Engineer: The target is a DUF4440 domain-containing protein from Rhodococcus.

Target sequence: MTGHPTELDDTGYRTGFLEAERARLVAMADGDLNTLDALIADSALYIHSSGEIDTKREYLAKLATGQFRYATVTADDPHVTALESAIALSYIMHADLIFPTGPRRIHARATAIWRRYDDGIRLELFQSTPMPAER

Starting minibinder sequence: SAAELVERYFDNPGALANNPEDLRRVIDYALELDRLAEQARRENGGDDSSGSVAEYRRAFRRADRLLDRVALHFV

The two are predicted to dock like this:
């Protein structure tokens, strides 16, 4: 036996990654920068709905300014692609951002790549694409 | 002026998203316009179509559209 867990024992494998993504979205809504720091890999790239790319440090600095906060961030219609020691998770993101002028609602197709590290799992890549409003 | 900031950033919202001081100025401007529009509306017996109400609301909508573009830099 190689000593490695197999992909055939994957219910717990996928559940761990799905729980991490949920915890990340909850931490966004809670403004919990410490939890976000723990969940996001130092090497991660964060590609916003605008197409702008941030490093982890740049993304967390934006949140720390307090110019806005997330009121709610939810994931709908999730799809999972299992990879070696990683997953690609795709979902419809519903994000309510709170500015002093009021809430702004964004709907986007999001993809999160989570990777296993020796000491836990971490977000390695996030990208969202804005979805058009239904008319 | 804040109106000039809105026009400066309208087609470059990423620069505004990355400038916290100017972003605060645009937000404060939008809040002020909303307040002025309501004050003008009350002074005109609730008439939303008065010239000054329309002017404040037009400026608010411009600033608000910019803030919608900026918000995409935070998601």
């Amino acid at each position: 036996m190689t000593g490695h867990p197999t992909e055939l024992d994957d219910t717990g494998y996928r559940t761990g990654f799905l729980e991490a993504e949920r915890a990340r979205l909850v931490a966004m809504a809670d403004g919990d920068l410490n939890t976000l720091d723990a969940l996001i890999a130092d090497s991660a790239l964060y590609i916003h709905s605008s197409g702008e790319i941030d490093t982890k440090r740049e993304y967390l600095a934006k949140l720390a300014t307090g110019q806005f906060r997330y009121a709610t961030v939810t994931a709908d219609d999730p799809h999972v692609t299992a990879l070696e020691s990683a997953i690609a998770l795709s979902y419809i993101m519903h994000a309510d951002l709170i500015f002093p002028t009021g809430p702004r609602r964004i709907h986007a197709r999001a993809t999160a790549i989570w990777r296993r590290y020796d000491d836990g799992i971490r977000l390695e890549l996030f990208q969202s694409t804005p979805m058009p409003a239904e008319r | 002026s804040a109106a000039e900031l809105v026009e400066r950033y309208f087609d470059n919202p990423g620069a505004l998203a990355n400038n916290p001081e100017d972003l605060r100025r645009v937000i404060d401007y939008a809040l002020e316009l909303d307040r002025l529009a309501e004050q003008a509306r009350r002074e005109n017996g609730g008439d939303d179509s008065s010239g000054s109400v329309a002017e404040y609301r037009r400026a608010f909508r411009r600033a608000d559209r910019l803030l919608d573009r900026v918000a995409l830099h935070f998601v």

None of these binders has been made or assayed, so all structures and effects on binding are predictions.

What happens in the first trial, with tryptophan in place of the binder's Leu67?

Analyst: Predicted affinity falls. Leu67, in helix 4, lies against the target's Arg104. Tryptophan keeps that contact and reaches target Phe99, but the binder's Ile27 loses its own contact with Phe99. The large ring may disturb the neighbouring packing, so leucine stays.

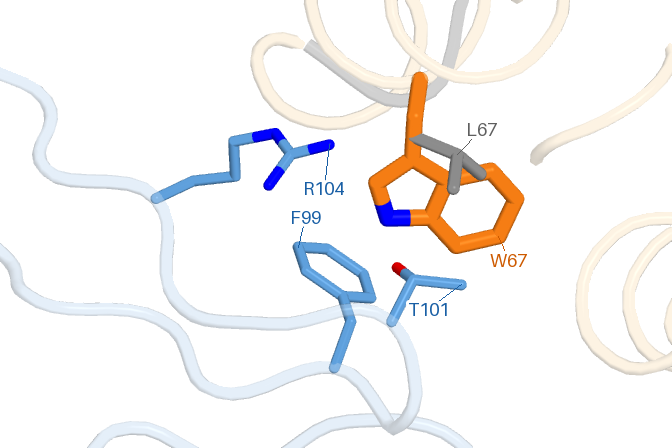
Tryptophan in place of Leu67 near target Phe99, Thr101 and Arg104, with the old side chain gray, the new one orange and target residues blue. Only one of the repeated predictions is pictured each time, with dashes for its possible hydrogen bonds; a bond that most other predictions lack is treated as absent in the text.

Engineer: What about phenylalanine in place of Asp64, on the same helix?

Analyst: Predicted affinity falls sharply. Asp64 holds the target's Arg104 through a salt bridge and a backbone hydrogen bond, while the variant cannot be placed reliably on the target. Losing the negative charge beside that arginine is a likely cause.

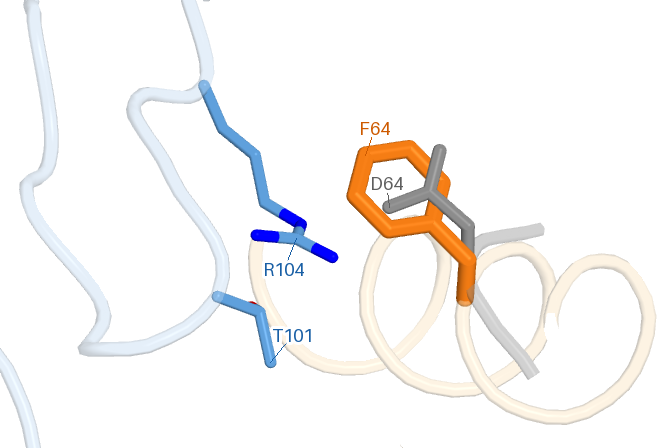
Phenylalanine in place of Asp64, beside target Thr101 and Arg104.

Engineer: And lysine in place of the binder's Leu67, together with glycine in place of Asp68?

Analyst: There is a large fall in predicted affinity, and no dependable binding arrangement emerges. Leu67 ordinarily rests on target Arg104, and Asp68 forms a salt bridge with it. Lysine could repel the arginine, while glycine removes an acid and may loosen the helix, but this trial cannot separate those effects.

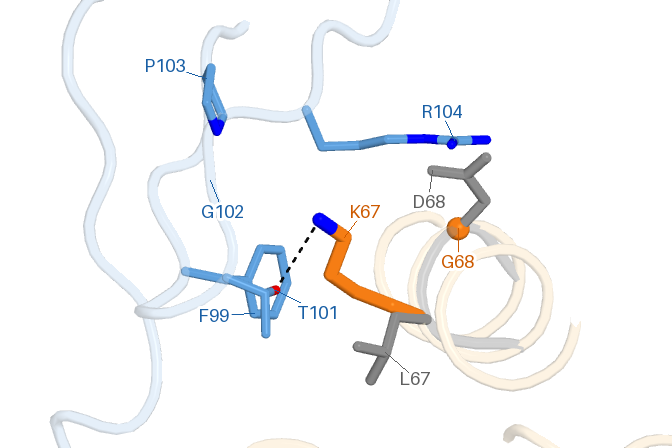
Lysine in place of Leu67 and glycine in place of Asp68, near target Phe99, Thr101 and Arg104.

Engineer: How does the binder fare with phenylalanine in place of Leu23 and valine in place of Phe74?

Analyst: Predicted affinity rises, and this becomes the parent sequence on which further replacements are made. In helix 3, Leu23 touches only the target's Gln67, whereas phenylalanine also reaches Phe68 and Phe99. In helix 4, valine keeps the contact with target Phe68 and the backbone hydrogen bond to Tyr70, but gives up Lys62, Leu97 and Phe99. The new aromatic packing may outweigh that loss, though neither replacement can take the credit from this trial alone.

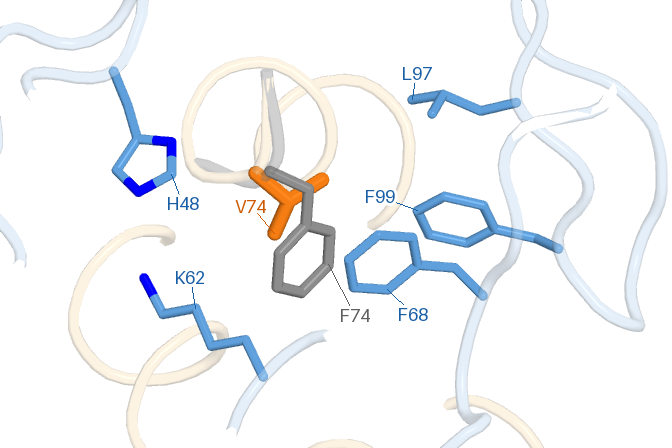
Valine in place of Phe74, among target Lys62, Phe68, Leu97 and Phe99.

Engineer: What follows from tyrosine in place of the binder's Ile27 and tryptophan in place of Asp68?

Analyst: Predicted affinity falls a long way. In helix 3, tyrosine adds target Phe99 to isoleucine's contact with Pro100. Tryptophan spreads over target Arg104, Arg105 and Ile106, but sacrifices Asp68's salt bridge. The binder's Phe23 also leaves Phe99, and its Leu31 leaves Thr101. The added bulk seems a poor trade for these interactions, although either replacement could be responsible.

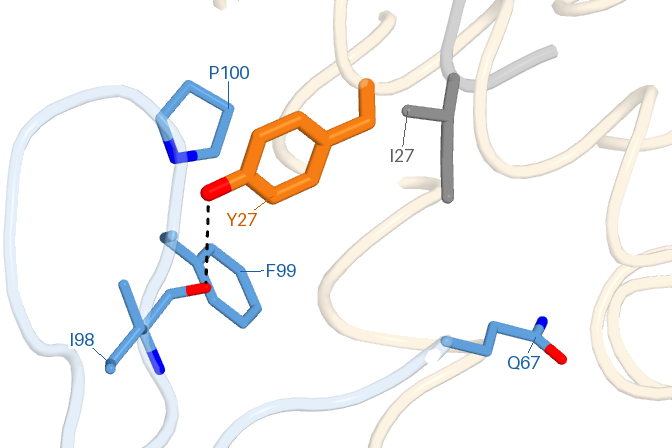
Tyrosine in place of Ile27, near target Gln67, Phe99 and Pro100.

Engineer: Suppose tryptophan in place of Asp68 comes with glutamine in place of Leu67.

Analyst: Predicted affinity again falls steeply, and the binder's position becomes uncertain. In the parent sequence, Leu67 touches the target's Phe99, Thr101 and Arg104, while Asp68 pairs with Arg104. Removing the nonpolar side chain and the charge together probably undermines this patch.

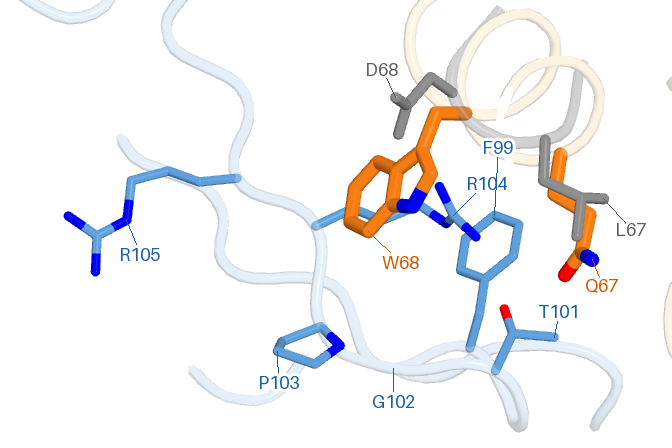
Tryptophan in place of Asp68 and glutamine in place of Leu67, overlaid on the parent's pose near target Phe99, Thr101 and Arg104.

Engineer: What does glutamine in place of the binder's Leu72 do?

Analyst: Predicted affinity is essentially unchanged, and leucine is retained. This helix 4 residue touches the target's Ser49, Ile106 and Pro130, and its backbone bonds to those of Ser49 and Ser50. Glutamine keeps only the Ile106 contact. The contacts do not explain why that costs so little.

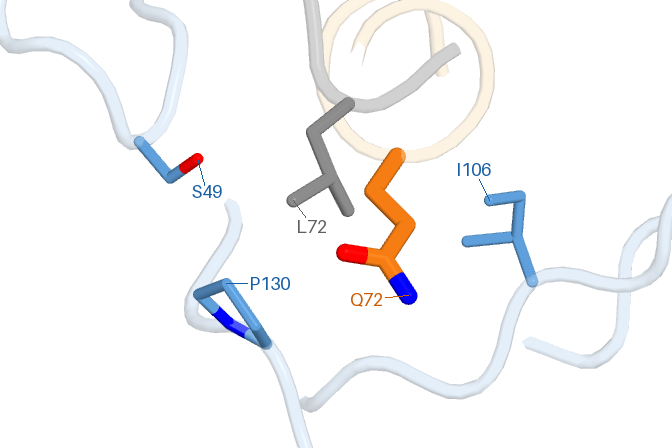
Glutamine in place of Leu72, beside target Ser49, Ile106 and Pro130.

Engineer: How about alanine in place of the binder's Pro20, with proline in place of Leu67?

Analyst: The pair brings a large fall in predicted affinity, with no trustworthy model of the complex. Pro20, in helix 3, normally sits against target Thr65 and makes a backbone hydrogen bond to Gln67. Proline lacks the amide hydrogen a helix needs, so at position 67 it could distort helix 4 where leucine meets target Phe99 and Arg104. The alanine may contribute too.

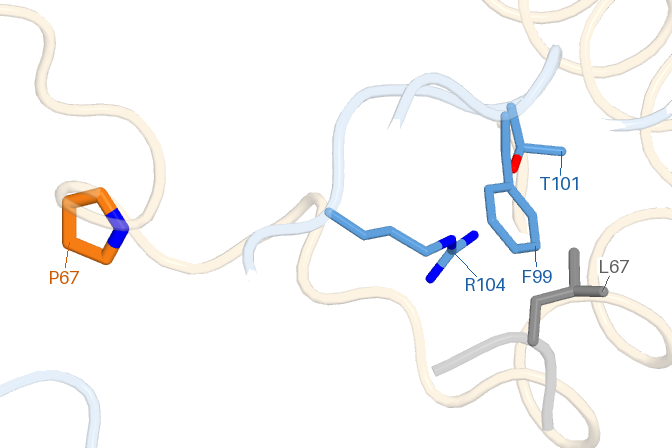
Proline in place of Leu67, superimposed on the parent's pose near target Phe99, Thr101 and Arg104.

Engineer: And arginine in place of His73, in the binder's helix 4?

Analyst: Predicted affinity falls. Histidine hydrogen-bonds to the target's Ser50 and Glu52, with backbone bonds to His48 and Lys62. Arginine gains salt bridges to Glu52 and Asp54, but loses the bond to Lys62 and brings a positive charge close to it. This site of mixed charge appears to suit the compact histidine better.

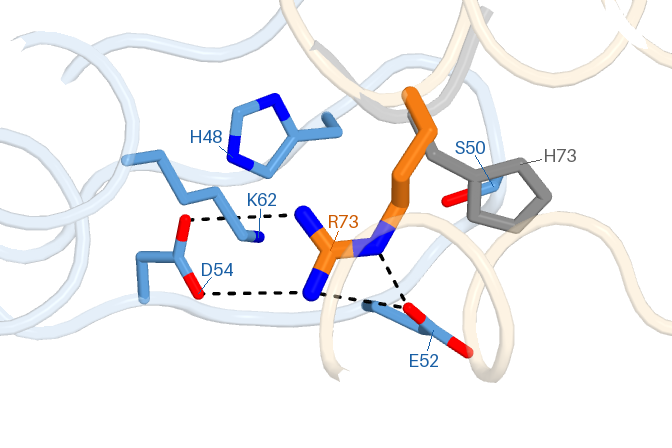
Arginine in place of His73, among target His48, Ser50, Glu52, Asp54 and Lys62.

Engineer: At the binder's C-terminus, what is the effect of glutamine in place of Val75?

Analyst: Predicted affinity falls heavily. Valine nestles against the target's Leu97 and Ile106 and makes a backbone hydrogen bond to His48. Glutamine loses Leu97, and the backbone bond shifts to target Tyr46. A longer, polar side chain is probably a poor match for this hydrophobic surface.

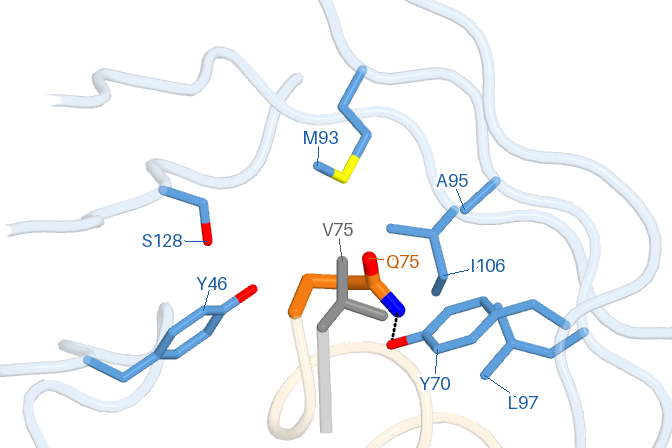
Glutamine in place of Val75, near target Tyr46, Leu97 and Ile106.

Engineer: What comes of alanine in place of Leu31, in the binder's helix 3?

Analyst: The result is a steep fall in predicted affinity. Leucine covers Pro100 and Thr101 on a target loop, while alanine only grazes Thr101. A methyl group seems too short to span the gap between helix and loop.

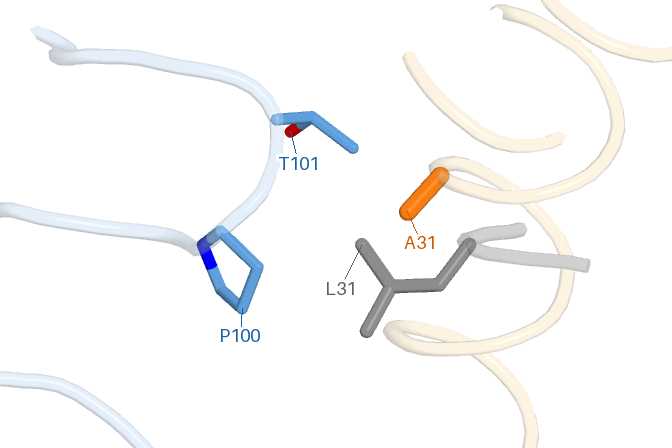
Alanine in place of Leu31, opposite target Pro100 and Thr101.

Engineer: And tyrosine in place of Asn18, in the binder's helix 2?

Analyst: Predicted affinity falls greatly, and the variant has no convincing placement. Asparagine hydrogen-bonds to the target's Glu52 and Lys62. Its small amide can both donate and accept, in a geometry that the much larger tyrosine probably cannot reproduce.

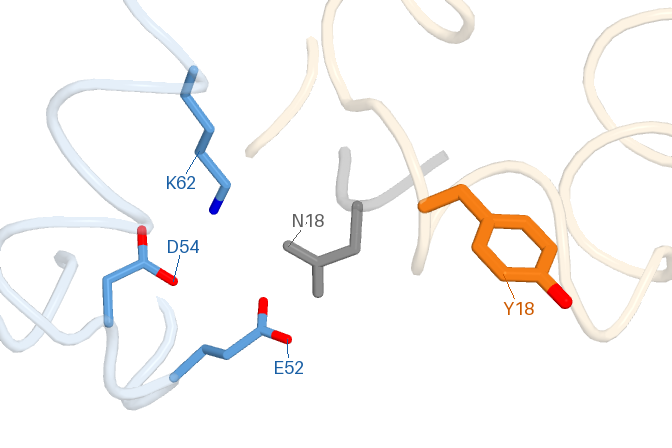
Tyrosine in place of Asn18, laid over the parent's pose near target Glu52, Asp54 and Lys62.

Engineer: What if the binder has aspartate in place of Arg24 and arginine in place of Asp64?

Analyst: Its predicted affinity falls. Arg24, in helix 3, only brushes the target's Gln67 and Pro100, and aspartate gains a hydrogen bond to Gln67. Arginine at 64, however, loses both the salt bridge and the backbone bond to target Arg104. That is the likelier cause, given the result with phenylalanine there, though this trial does not isolate it.

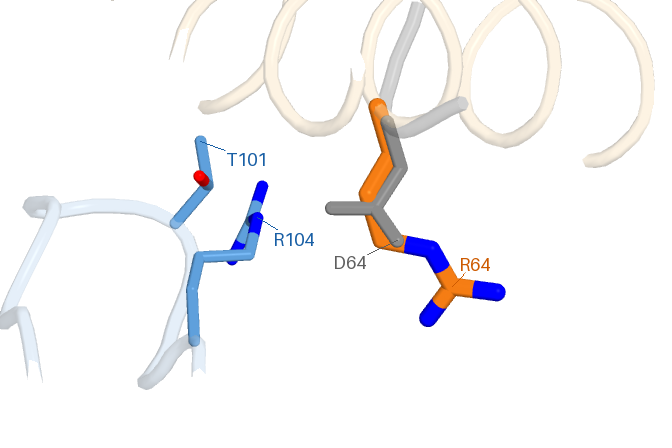
Arginine in place of Asp64, beside target Thr101 and Arg104.

Engineer: How does aspartate in place of the binder's Asn12 turn out?

Analyst: Predicted affinity rises, and Asp12 joins the parent sequence. Neither residue at this loop position makes lasting contact with the target, so the contacts offer no explanation. An effect on overall charge or loop shape is conceivable.

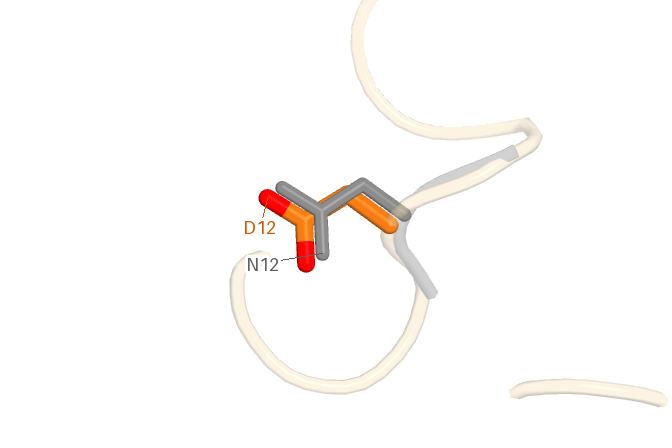
Aspartate in place of Asn12, with no target residue close enough to be drawn.

Engineer: What about phenylalanine in place of Val74, restoring the binder's original residue?

Analyst: Predicted affinity rises, so the parent sequence takes back Phe74. Valine's side chain meets only the target's Phe68, whereas the ring also reaches Lys62, Gln67, Leu97 and Phe99. The backbone bond to Tyr70 persists, and the binder's Ile27 regains Phe99. The ring seems to fill this site better, suggesting that the earlier paired replacement succeeded despite its valine.

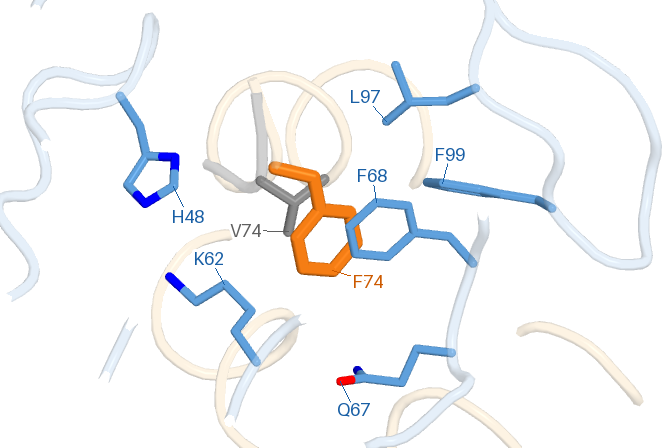
Phenylalanine in place of Val74, among target Lys62, Gln67, Phe68, Leu97 and Phe99.

Engineer: And leucine in place of that Phe74?

Analyst: With leucine, predicted affinity falls. It retains the target's Phe68, Leu97 and Phe99 and the backbone bond to Tyr70, but misses Lys62 and Gln67. Taken with valine, this suggests that the ring's size and shape matter beyond being hydrophobic.

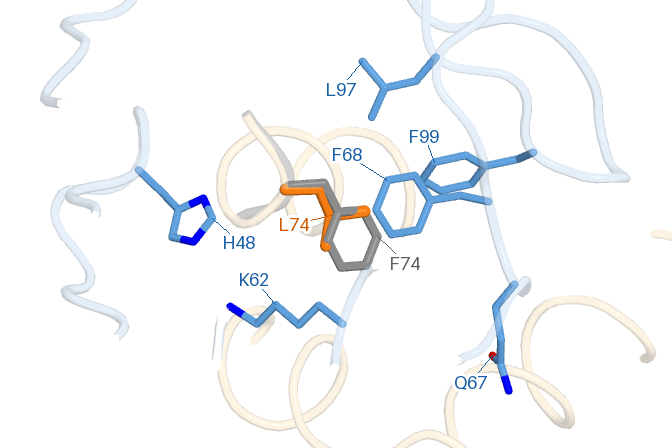
Leucine in place of Phe74, among target Lys62, Gln67, Phe68, Leu97 and Phe99.

Engineer: What about leucine in place of Phe23, restoring the binder's original residue there?

Analyst: Predicted affinity falls sharply. Phenylalanine spans the target's Gln67 and Phe99, while leucine reaches only Gln67. The binder's Ala17 also loses a backbone hydrogen bond to Gln67, and its Ile27 loses Thr101. This trial isolates the value of Phe23, which plausibly comes from aromatic packing against Phe99.

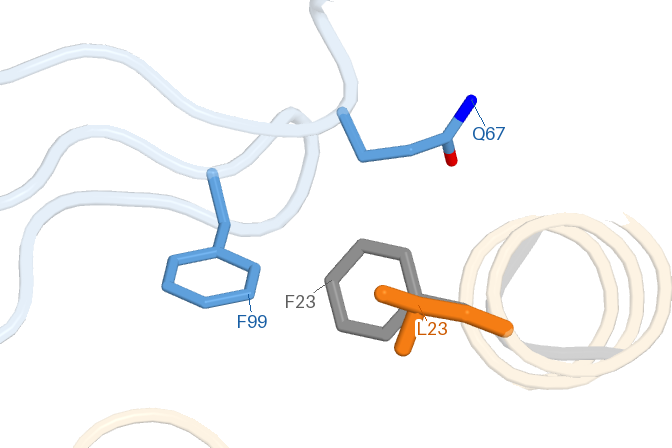
Leucine in place of Phe23, beside target Gln67 and Phe99.

Engineer: What happens with glycine in place of the binder's own Ser49?

Analyst: Predicted affinity holds about level, and the parent sequence keeps serine. Neither residue engages the target consistently from this loop, which fits the lack of effect.

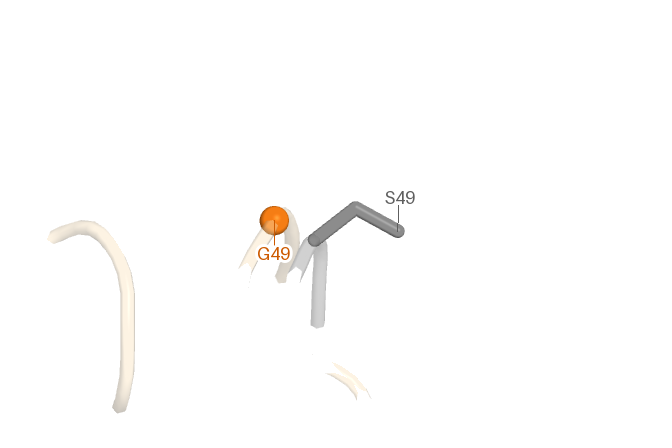
Glycine in place of binder Ser49, with no target residue near enough to show.

Engineer: And leucine in place of the binder's Phe23, combined with serine in place of Arg24?

Analyst: Predicted affinity falls far below that of the parent sequence. Leucine again loses target Phe99, and the binder's Ile27 parts from Phe99 and Thr101. Arg24 has no stable contact here, and serine merely skims target Gln67, apparently too little to make up for the missing ring.

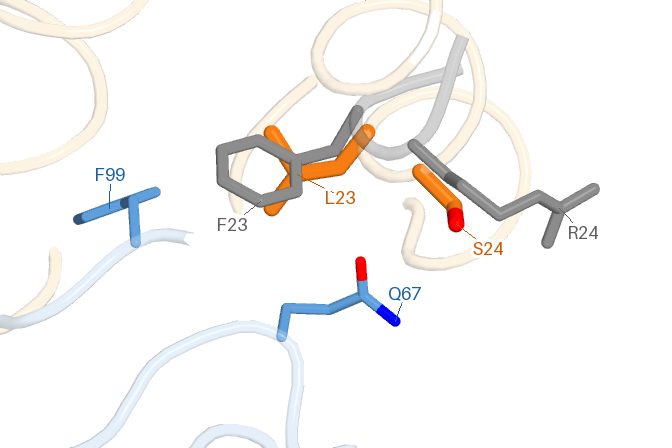
Leucine in place of Phe23 and serine in place of Arg24, near target Gln67 and Phe99.

Engineer: Which design comes out best overall?

Analyst: It is the starting binder with aspartate in place of Asn12 and phenylalanine in place of Leu23. Its predicted affinity is far above that of the start, and its interface is modelled with confidence.

Final sequence: SAAELVERYFDDPGALANNPEDFRRVIDYALELDRLAEQARRENGGDDSSGSVAEYRRAFRRADRLLDRVALHFV

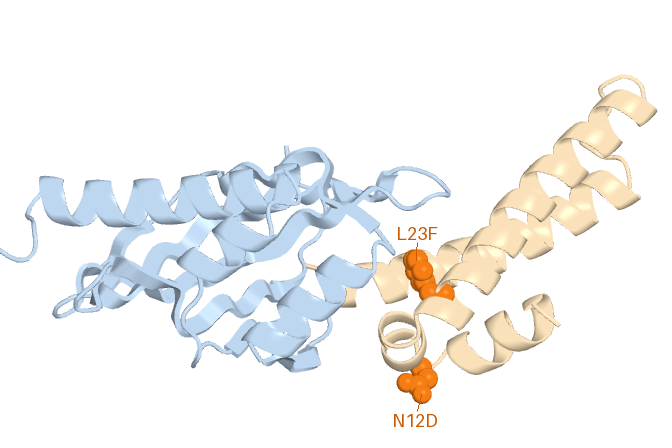
The whole final complex, with the target pale blue, the binder pale orange and the side chains that differ from the start as orange spheres.

Engineer: What does this target want from a binder?

Analyst: The predictions favor hydrophobic cover around the target's Phe99 and its neighbours. Phenylalanine is preferred at binder positions 23 and 74, supported by Ile27 and Leu31 along the target loop bearing Thr101, and by Val75 against target Leu97 and Ile106.

They also favor acids facing target Arg104. The evidence is direct for binder Asp64 and less certain for Asp68, which changes only alongside other residues. Beside them, position 67 prefers leucine to tryptophan. Near target Glu52 and Lys62, the binder's compact hydrogen-bonding residues Asn18 and His73 fare better than the larger alternatives tried. Away from the interface, Asp12 is favored for reasons that remain unclear.

The predictions argue against shrinking binder positions 23, 31 or 74, making position 75 polar, or removing the acids near Arg104. Proline or glycine within helix 4 also looks risky, though the evidence comes from paired replacements. Extra bulk or new salt bridges can lower predicted affinity when they come at the expense of interactions that already fit.